# An antibody Fv against a putative addiction module antidote protein

The target was a putative addiction module antidote protein from Parachlamydiaceae, possibly a single domain of it: MRKLQSYKEQLVERLKDSEYASAYLKACLDESFETNDIGVFQLAIRNVVEAHGGMTEISSKIDVNRESFYKSLSEKGNAKFFTLANAIKACGLEMDFHPIGV

The starting binder was this antibody Fv: VH: EVKLHQSGAELVNPGASVKISCKAPGYAFLTNEFEWVKQRPGHGLEWIGEINTKIDYINYNEKFKDKATFTADTSSNTAYMQLSSLTSDDSAVYYCAKDYFGYWGQGTTVTVSS VL: DIELTQSPSSMYASLGERVTITCKASQDIGKFLNWFQQKPGKSPKTLIYHADNLMDGVPSRFSGSGSGQDYSLIISSLEFEDMGIYYCLQGKSKPWTFGGGTKLELK

The site was largely helical. One stretch of the target presented Tyr7, Glu9, Gln10, Glu13 and Arg14, and the next presented Tyr20, Ala23, Ala27 and Glu31. Below, binder residues are marked VH or VL and numbered sequentially along each chain, while unmarked residues belong to the target. All structures and binding effects here were predicted by computation, not observed in experiments.

## The VL loops and the rim of VH

Trial 1 combined VH Ala28Tyr with VL Phe32Arg. The alanine had no lasting target contact, whereas the phenylalanine lay against Glu9, Gln10 and Glu13. The pair was predicted to hurt binding and was dropped. No reliable pose emerged, so neither swap could be singled out, although arginine might have seemed a natural partner for two glutamates.

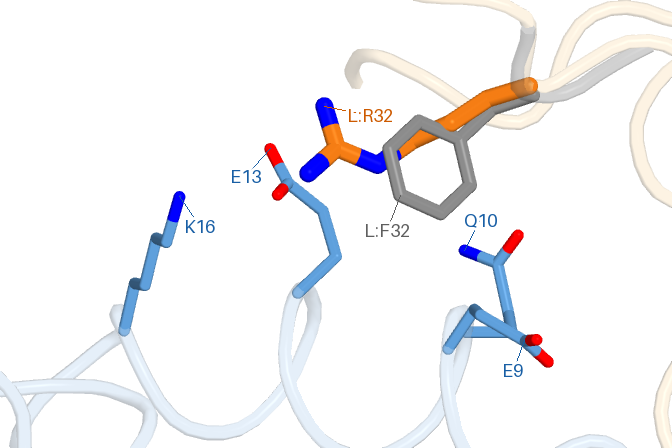
VL Phe32Arg, overlaid on the earlier pose near Glu9, Gln10, Glu13 and Lys16, with the old side chain gray, the new one orange and target residues blue. These views use one predicted model apiece and draw its polar contacts as dashes; a bond that most other predictions lack is treated as absent in the text.

Trial 2 made VL Met55Glu and VL Gly91Thr. The methionine had no steady partner, and the glycine only grazed Gln10. In the modelled complex, the variant enhanced affinity and became the running best. VL Glu55 formed a salt bridge with Arg2, VL Thr91 hydrogen-bonded to Gln10, partly through backbone, and VH Tyr100 gained hydrogen bonds to Arg2 and Arg14. Both swaps plausibly gave idle positions complementary polar groups.

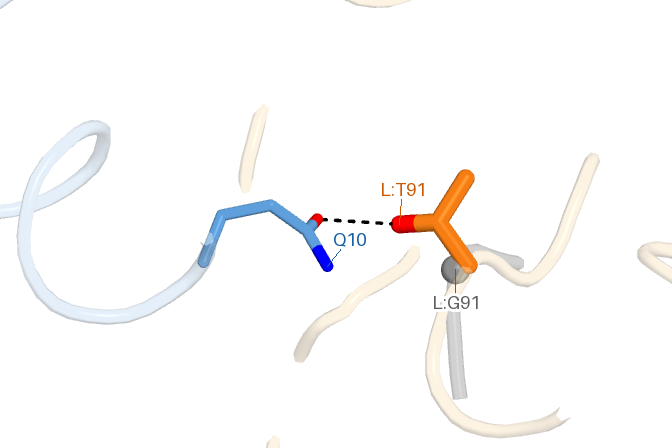
VL Gly91Thr beside Gln10.

Trial 3 tested VH Asn59Asp, at a CDR-H2 position with no regular target contact. It made for an essentially unchanged binder in the prediction and was not kept. The aspartate found no partner either, and nearby contacts merely shuffled: VH Tyr57 gained packing on Ala23 and lost a hydrogen bond to Asp17.

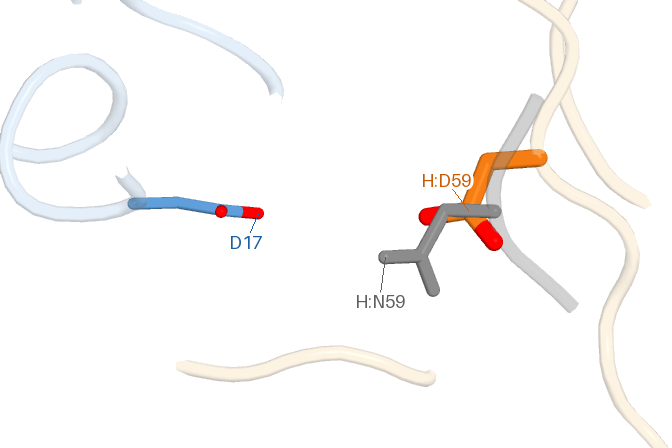
VH Asn59Asp, shown with Asp17.

Trial 4 applied VL Glu55Met and VL Thr91Asn to the residues holding Arg2 and Gln10. These swaps rendered the binder less potent than the running best, as modelled, and were discarded. Asparagine preserved the hydrogen bonds to Gln10, but methionine let go of Arg2. The missing salt bridge was the likelier cause, though VH Tyr100 also lost its hydrogen bond to Arg14.

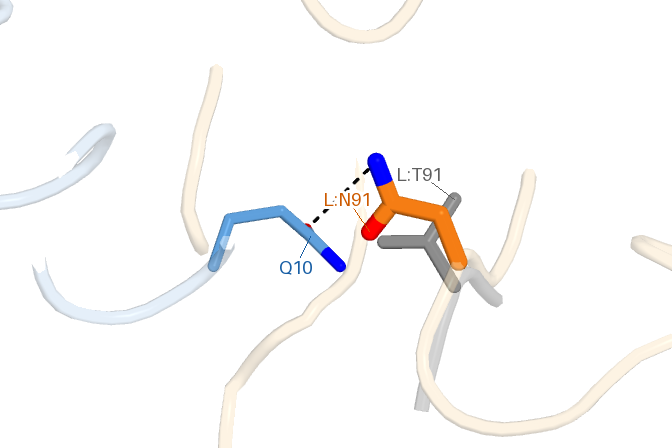
VL Thr91Asn beside Gln10.

Trial 5 paired VH Glu50Asp, at a salt bridge to Arg14, with VL Phe32Ser, at the ring covering Glu9, Gln10 and Glu13. Predicted binding suffered, and the running best stood. The shorter acid still reached Arg14, but serine offered only a hydrogen bond to Glu13. That was probably poor compensation for a broad aromatic surface.

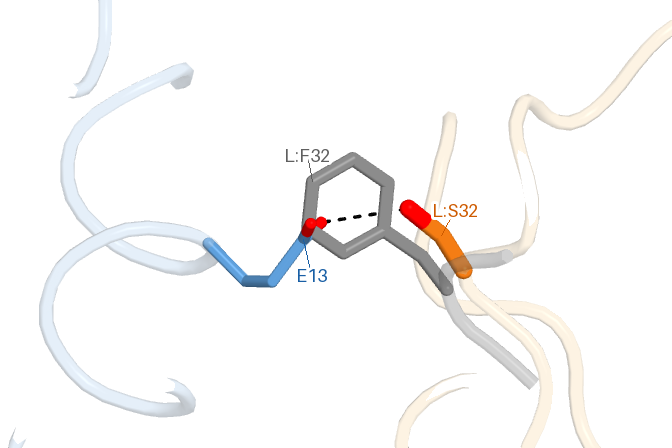
VL Phe32Ser near Glu13, with the old binder overlaid on the new pose.

Trial 6 concerned VL His50Asn in CDR-L2, where histidine rested on Ser6 and hydrogen-bonded to Glu9. The swap did not appreciably change predicted binding and was left behind. Asparagine only brushed those residues, suggesting that the histidine's contacts contributed little.

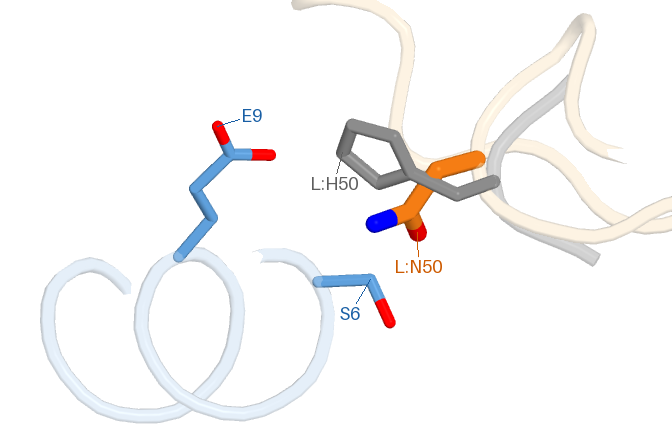
VL His50Asn near Ser6 and Glu9.

## The VH loops and the surroundings of Arg14

Trial 7 introduced VH Glu50Met and VH Tyr100Arg. The glutamate paired with Arg14, while the CDR-H3 tyrosine packed against Tyr7, Gln10 and Arg14 and hydrogen-bonded to Arg2 and Arg14. The variant sharply reduced computed affinity and was rejected. It had no dependable pose. Removing an acid while adding a positive charge beside Arg14 probably spoiled the charge match, and a central aromatic ring was lost as well.

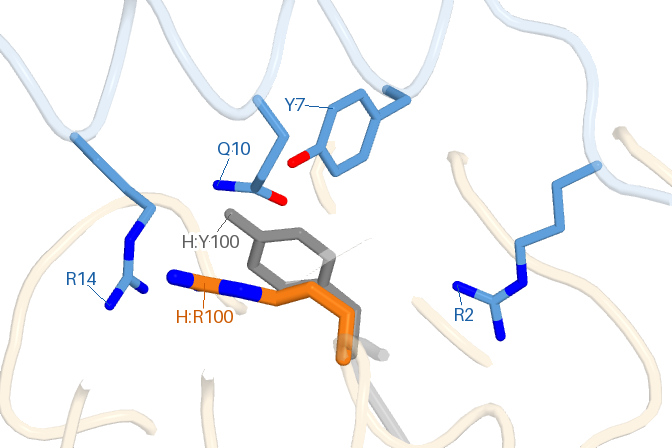
VH Tyr100Arg, overlaid on the earlier pose with Arg2, Tyr7, Gln10 and Arg14.

Trial 8 made VH Ile55Lys and VH Asn59Trp in CDR-H2. The isoleucine sat on Tyr20, Ala23 and Ala27, and the asparagine had no steady contact. Against the target, the pair made for a far worse predicted binder and was abandoned. The complex could not be placed with confidence. A charged lysine would suit that nonpolar patch poorly, but the bulky tryptophan may also have interfered.

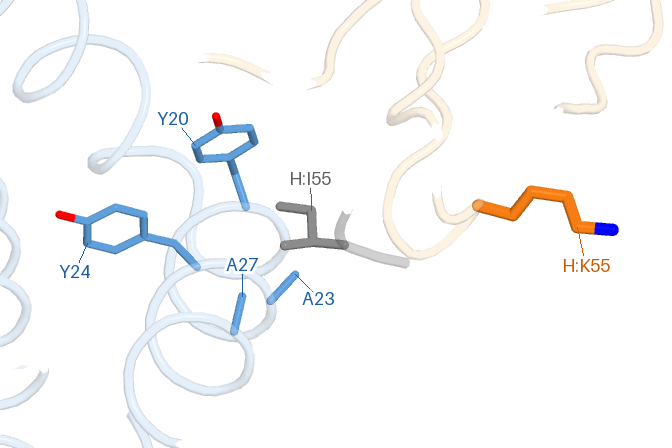
VH Ile55Lys, overlaid on the earlier pose with Tyr20, Ala23, Tyr24 and Ala27.

Trial 9 joined VH Glu50Asp with VH Gly102Asp. The glutamate bridged to Arg14, and the CDR-H3 glycine scarcely reached Arg2. The swaps were predicted to render the binder more potent, and both entered the running best. VH Asp50 retained the bridge, while VH Asp102 formed a salt bridge with Lys3 and both packed against and hydrogen-bonded to Tyr7. These added contacts offered a plausible explanation, although the swap was not tested alone.

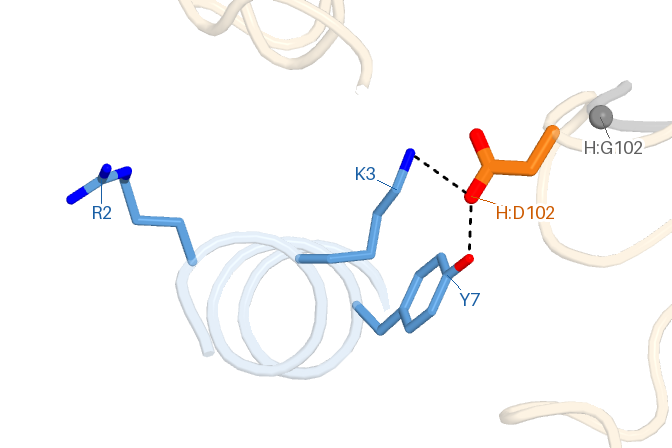
VH Gly102Asp with Arg2, Lys3 and Tyr7.

Trial 10 changed only VL Lys94Val, in CDR-L3, where lysine had placed its positive charge close to Arg14. Modelled binding improved, and the swap was carried forward. Valine hardly touched Arg14, so the gain probably came from relieving repulsion. Elsewhere, VL Asn53 picked up a hydrogen bond to Arg2.

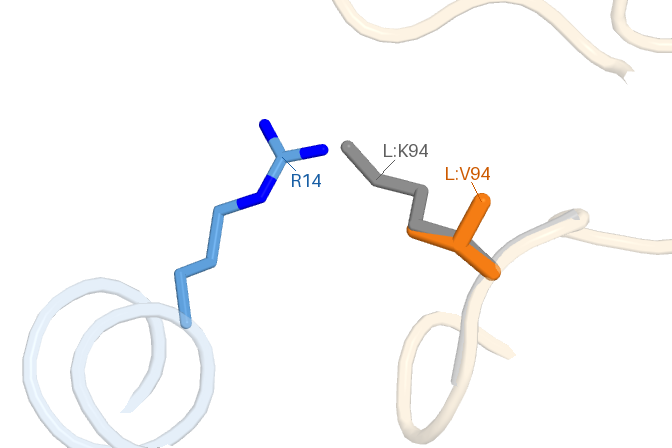
VL Lys94Val near Arg14.

## The flanks at Glu13 and Tyr20

Trial 11 brought together VL Phe32Gly and VL Asn53Leu. The ring covered Glu9, Gln10 and Glu13, and the asparagine hydrogen-bonded to Arg2. The pair was predicted to hurt binding severely and was set aside. Glycine made no lasting contact, and leucine merely leaned on Arg2. Losing both a packing surface and a polar bond likely accounted for the drop.

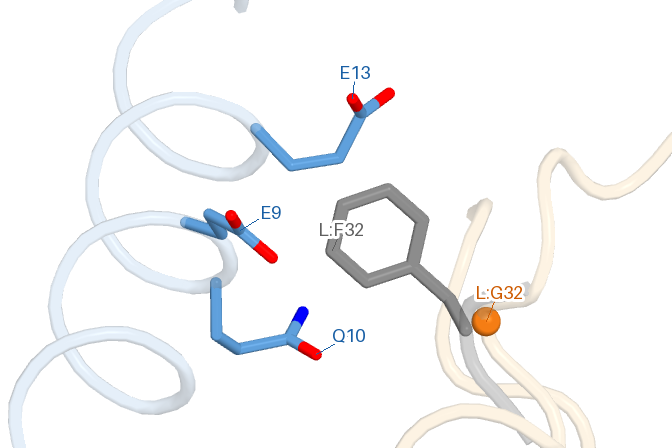
VL Phe32Gly with Glu9, Gln10 and Glu13.

Trial 12 tested VH Tyr57Met with VL Lys92Tyr. The original tyrosine lay on Glu19, Tyr20 and Ala23, while the lysine formed a salt bridge with Glu13 but sat near the like-charged Lys16. The variant lowered affinity in the modelled complex and was not adopted. Methionine reached the same residues as before, and VL Tyr92 only packed on Glu13. The cost may have come from losing the polar link to Glu13, the ring over Tyr20, or both.

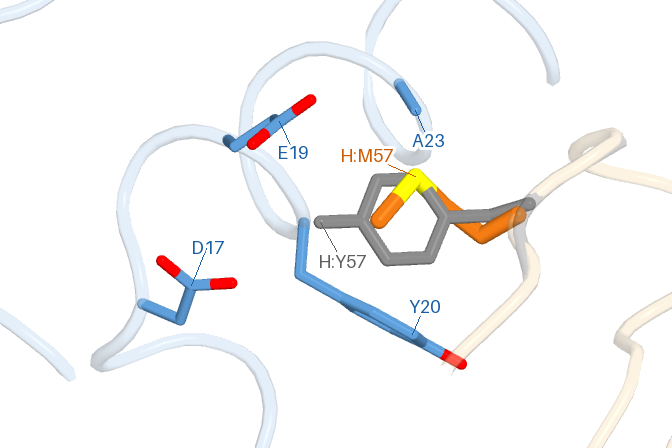
VH Tyr57Met with Asp17, Glu19, Tyr20 and Ala23.

Trial 13 made VL Phe32Lys and VL Lys92Phe, exchanging the ring on Glu9, Gln10 and Glu13 with the lysine that bridged to Glu13. The exchange made for a worse binder by prediction, leaving the running best in place. VL Lys32 packed only on Glu9, VL Phe92 only on Glu13, and neither formed a salt bridge. Where each group sat evidently mattered, since overall composition was unchanged.

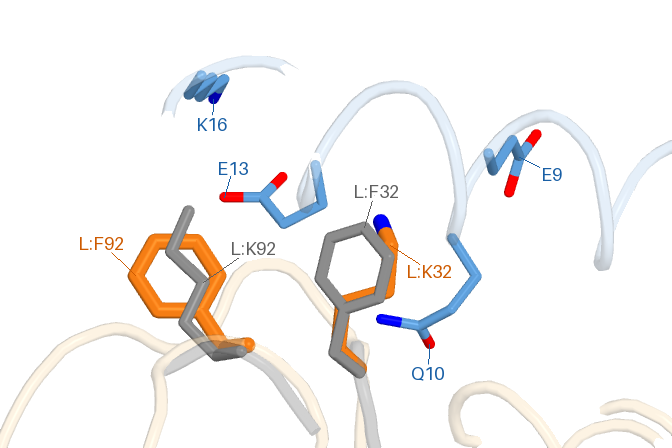
VL Phe32Lys and VL Lys92Phe with Glu9, Gln10, Glu13 and Lys16.

Trial 14 applied VH Asp50Glu and VH Asp102Leu to the acids engaging Arg14 and the Lys3–Tyr7 pair, respectively. The binder was predicted to be about as potent as the running best, which was retained. Glutamate kept the Arg14 bridge, and leucine packed on Lys3. VL Asp56 took up a salt bridge to Lys3, perhaps offsetting the lost acid.

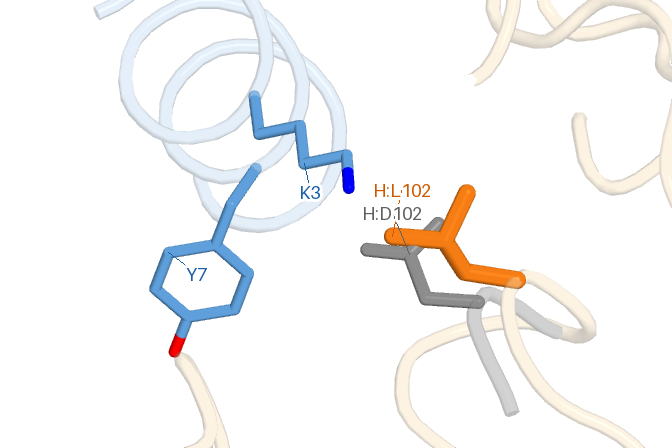
VH Asp102Leu with Lys3 and Tyr7.

Trial 15 combined VL Lys92His with VL Pro95Thr in CDR-L3. The lysine paired with Glu13 close to Lys16, and the proline had no steady target contact. Predicted binding improved, and this variant became the running best. Histidine hydrogen-bonded to Glu13, and VL Val94 settled against Asp17. A largely neutral histidine may have kept a polar link without repelling Lys16, though the threonine, itself still out of contact, could have adjusted the loop.

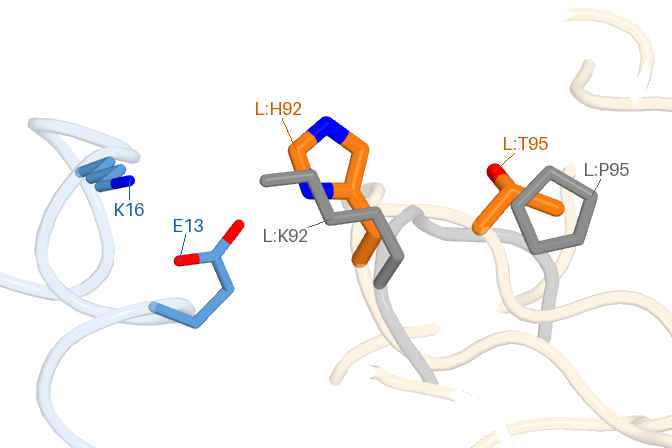
VL Lys92His and VL Pro95Thr with Glu13 and Lys16.

## The CDR2 loops and their neighbors

Trial 16 made VH Asn52Ile and VL Asn53Asp. The first asparagine just reached Tyr20, and the second packed against and hydrogen-bonded to Arg2. The pair was expected to hurt binding and was not kept. Isoleucine packed on Tyr20 and aspartate formed a salt bridge with Arg2, so the direct contacts did not explain the decline. The loss of the hydrogen bond from VH Glu33 to Tyr20 may have contributed.

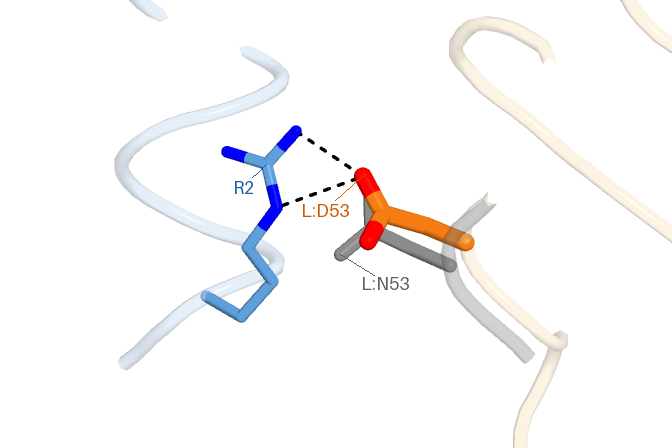
VL Asn53Asp beside Arg2.

Trial 17 introduced VH Ile55Ala and VL Phe32Leu. The isoleucine rested on Tyr20, Ala23 and Tyr24, and the phenylalanine on Glu9, Gln10 and Glu13. The variant greatly reduced modelled affinity and was discarded. The Fv adopted a different pose, with VH Ala55 grazing Gly53 and VL Leu32 against Asn65. Shrinking both side chains probably left too little packing to hold the original site.

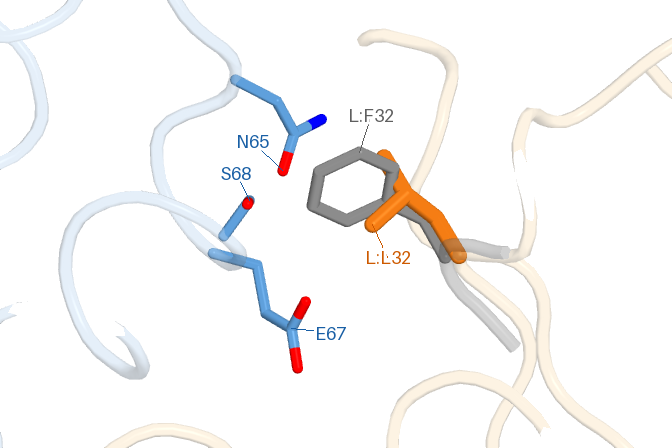
VL Phe32Leu with Asn65, Glu67 and Ser68, with the old binder overlaid on the new pose.

Trial 18 paired VH Tyr57Trp with VH Asp102Glu. The tyrosine covered Glu19, Tyr20 and Ala23, and the aspartate held Lys3 and Tyr7. The swaps made for a practically unchanged predicted binder and were not carried forward. Tryptophan covered the same patch, while glutamate kept the hydrogen bond to Tyr7 and traded Lys3 for Arg2, including its backbone. Both positions seemed to tolerate a larger residue of similar chemistry.

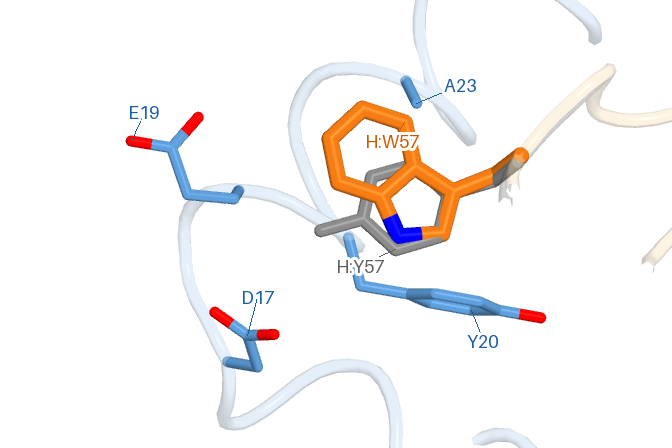
VH Tyr57Trp with Asp17, Glu19, Tyr20 and Ala23.

## The whole interface

The best design overall came from trial 15: VH: EVKLHQSGAELVNPGASVKISCKAPGYAFLTNEFEWVKQRPGHGLEWIGDINTKIDYINYNEKFKDKATFTADTSSNTAYMQLSSLTSDDSAVYYCAKDYFDYWGQGTTVTVSS VL: DIELTQSPSSMYASLGERVTITCKASQDIGKFLNWFQQKPGKSPKTLIYHADNLEDGVPSRFSGSGSGQDYSLIISSLEFEDMGIYYCLQTHSVTWTFGGGTKLELK

It carried VH Glu50Asp and Gly102Asp, together with VL Met55Glu, Gly91Thr, Lys92His, Lys94Val and Pro95Thr. It was predicted to bind far better than the starting Fv, with a confidently modelled interface.

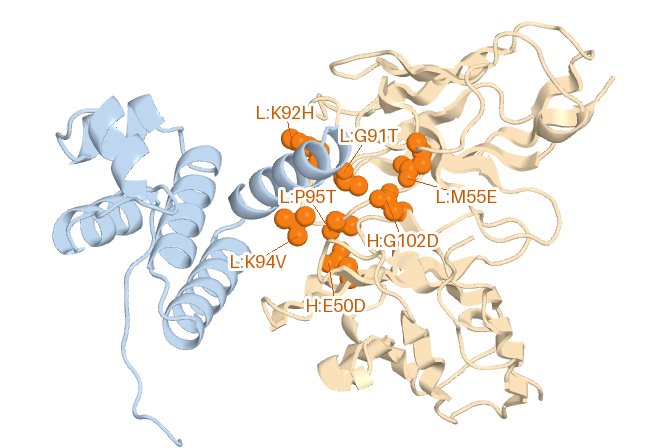
The final complex, with the target pale blue, the binder pale orange and side chains that differ from the start as orange spheres.

The predictions favored acids facing the target's basic residues. Arg14 paired with VH Glu33 and with either aspartate or glutamate at VH 50, and was better served without a lysine at VL 94. Lys3 ended up paired with VL Glu55 and VH Asp102, although VH 102 appeared tolerant. Elsewhere, neutral hydrogen-bonding groups were favored: VL Thr91 for Gln10, VL His92 for Glu13 and VL Asn53 for Arg2.

The favored packing came from VL Phe32 over Glu9, Gln10 and Glu13, VH Tyr100 against Tyr7 and Gln10, and VH Ile55 with an aromatic VH 57 over Tyr20 and Ala23. Every variant replacing VL Phe32, VH Ile55 or VH Tyr100 fared worse, though each also carried a second swap. The predictions thus argued against shrinking or charging these side chains, placing positive charge near Arg14, and leaving Glu13 without a polar partner.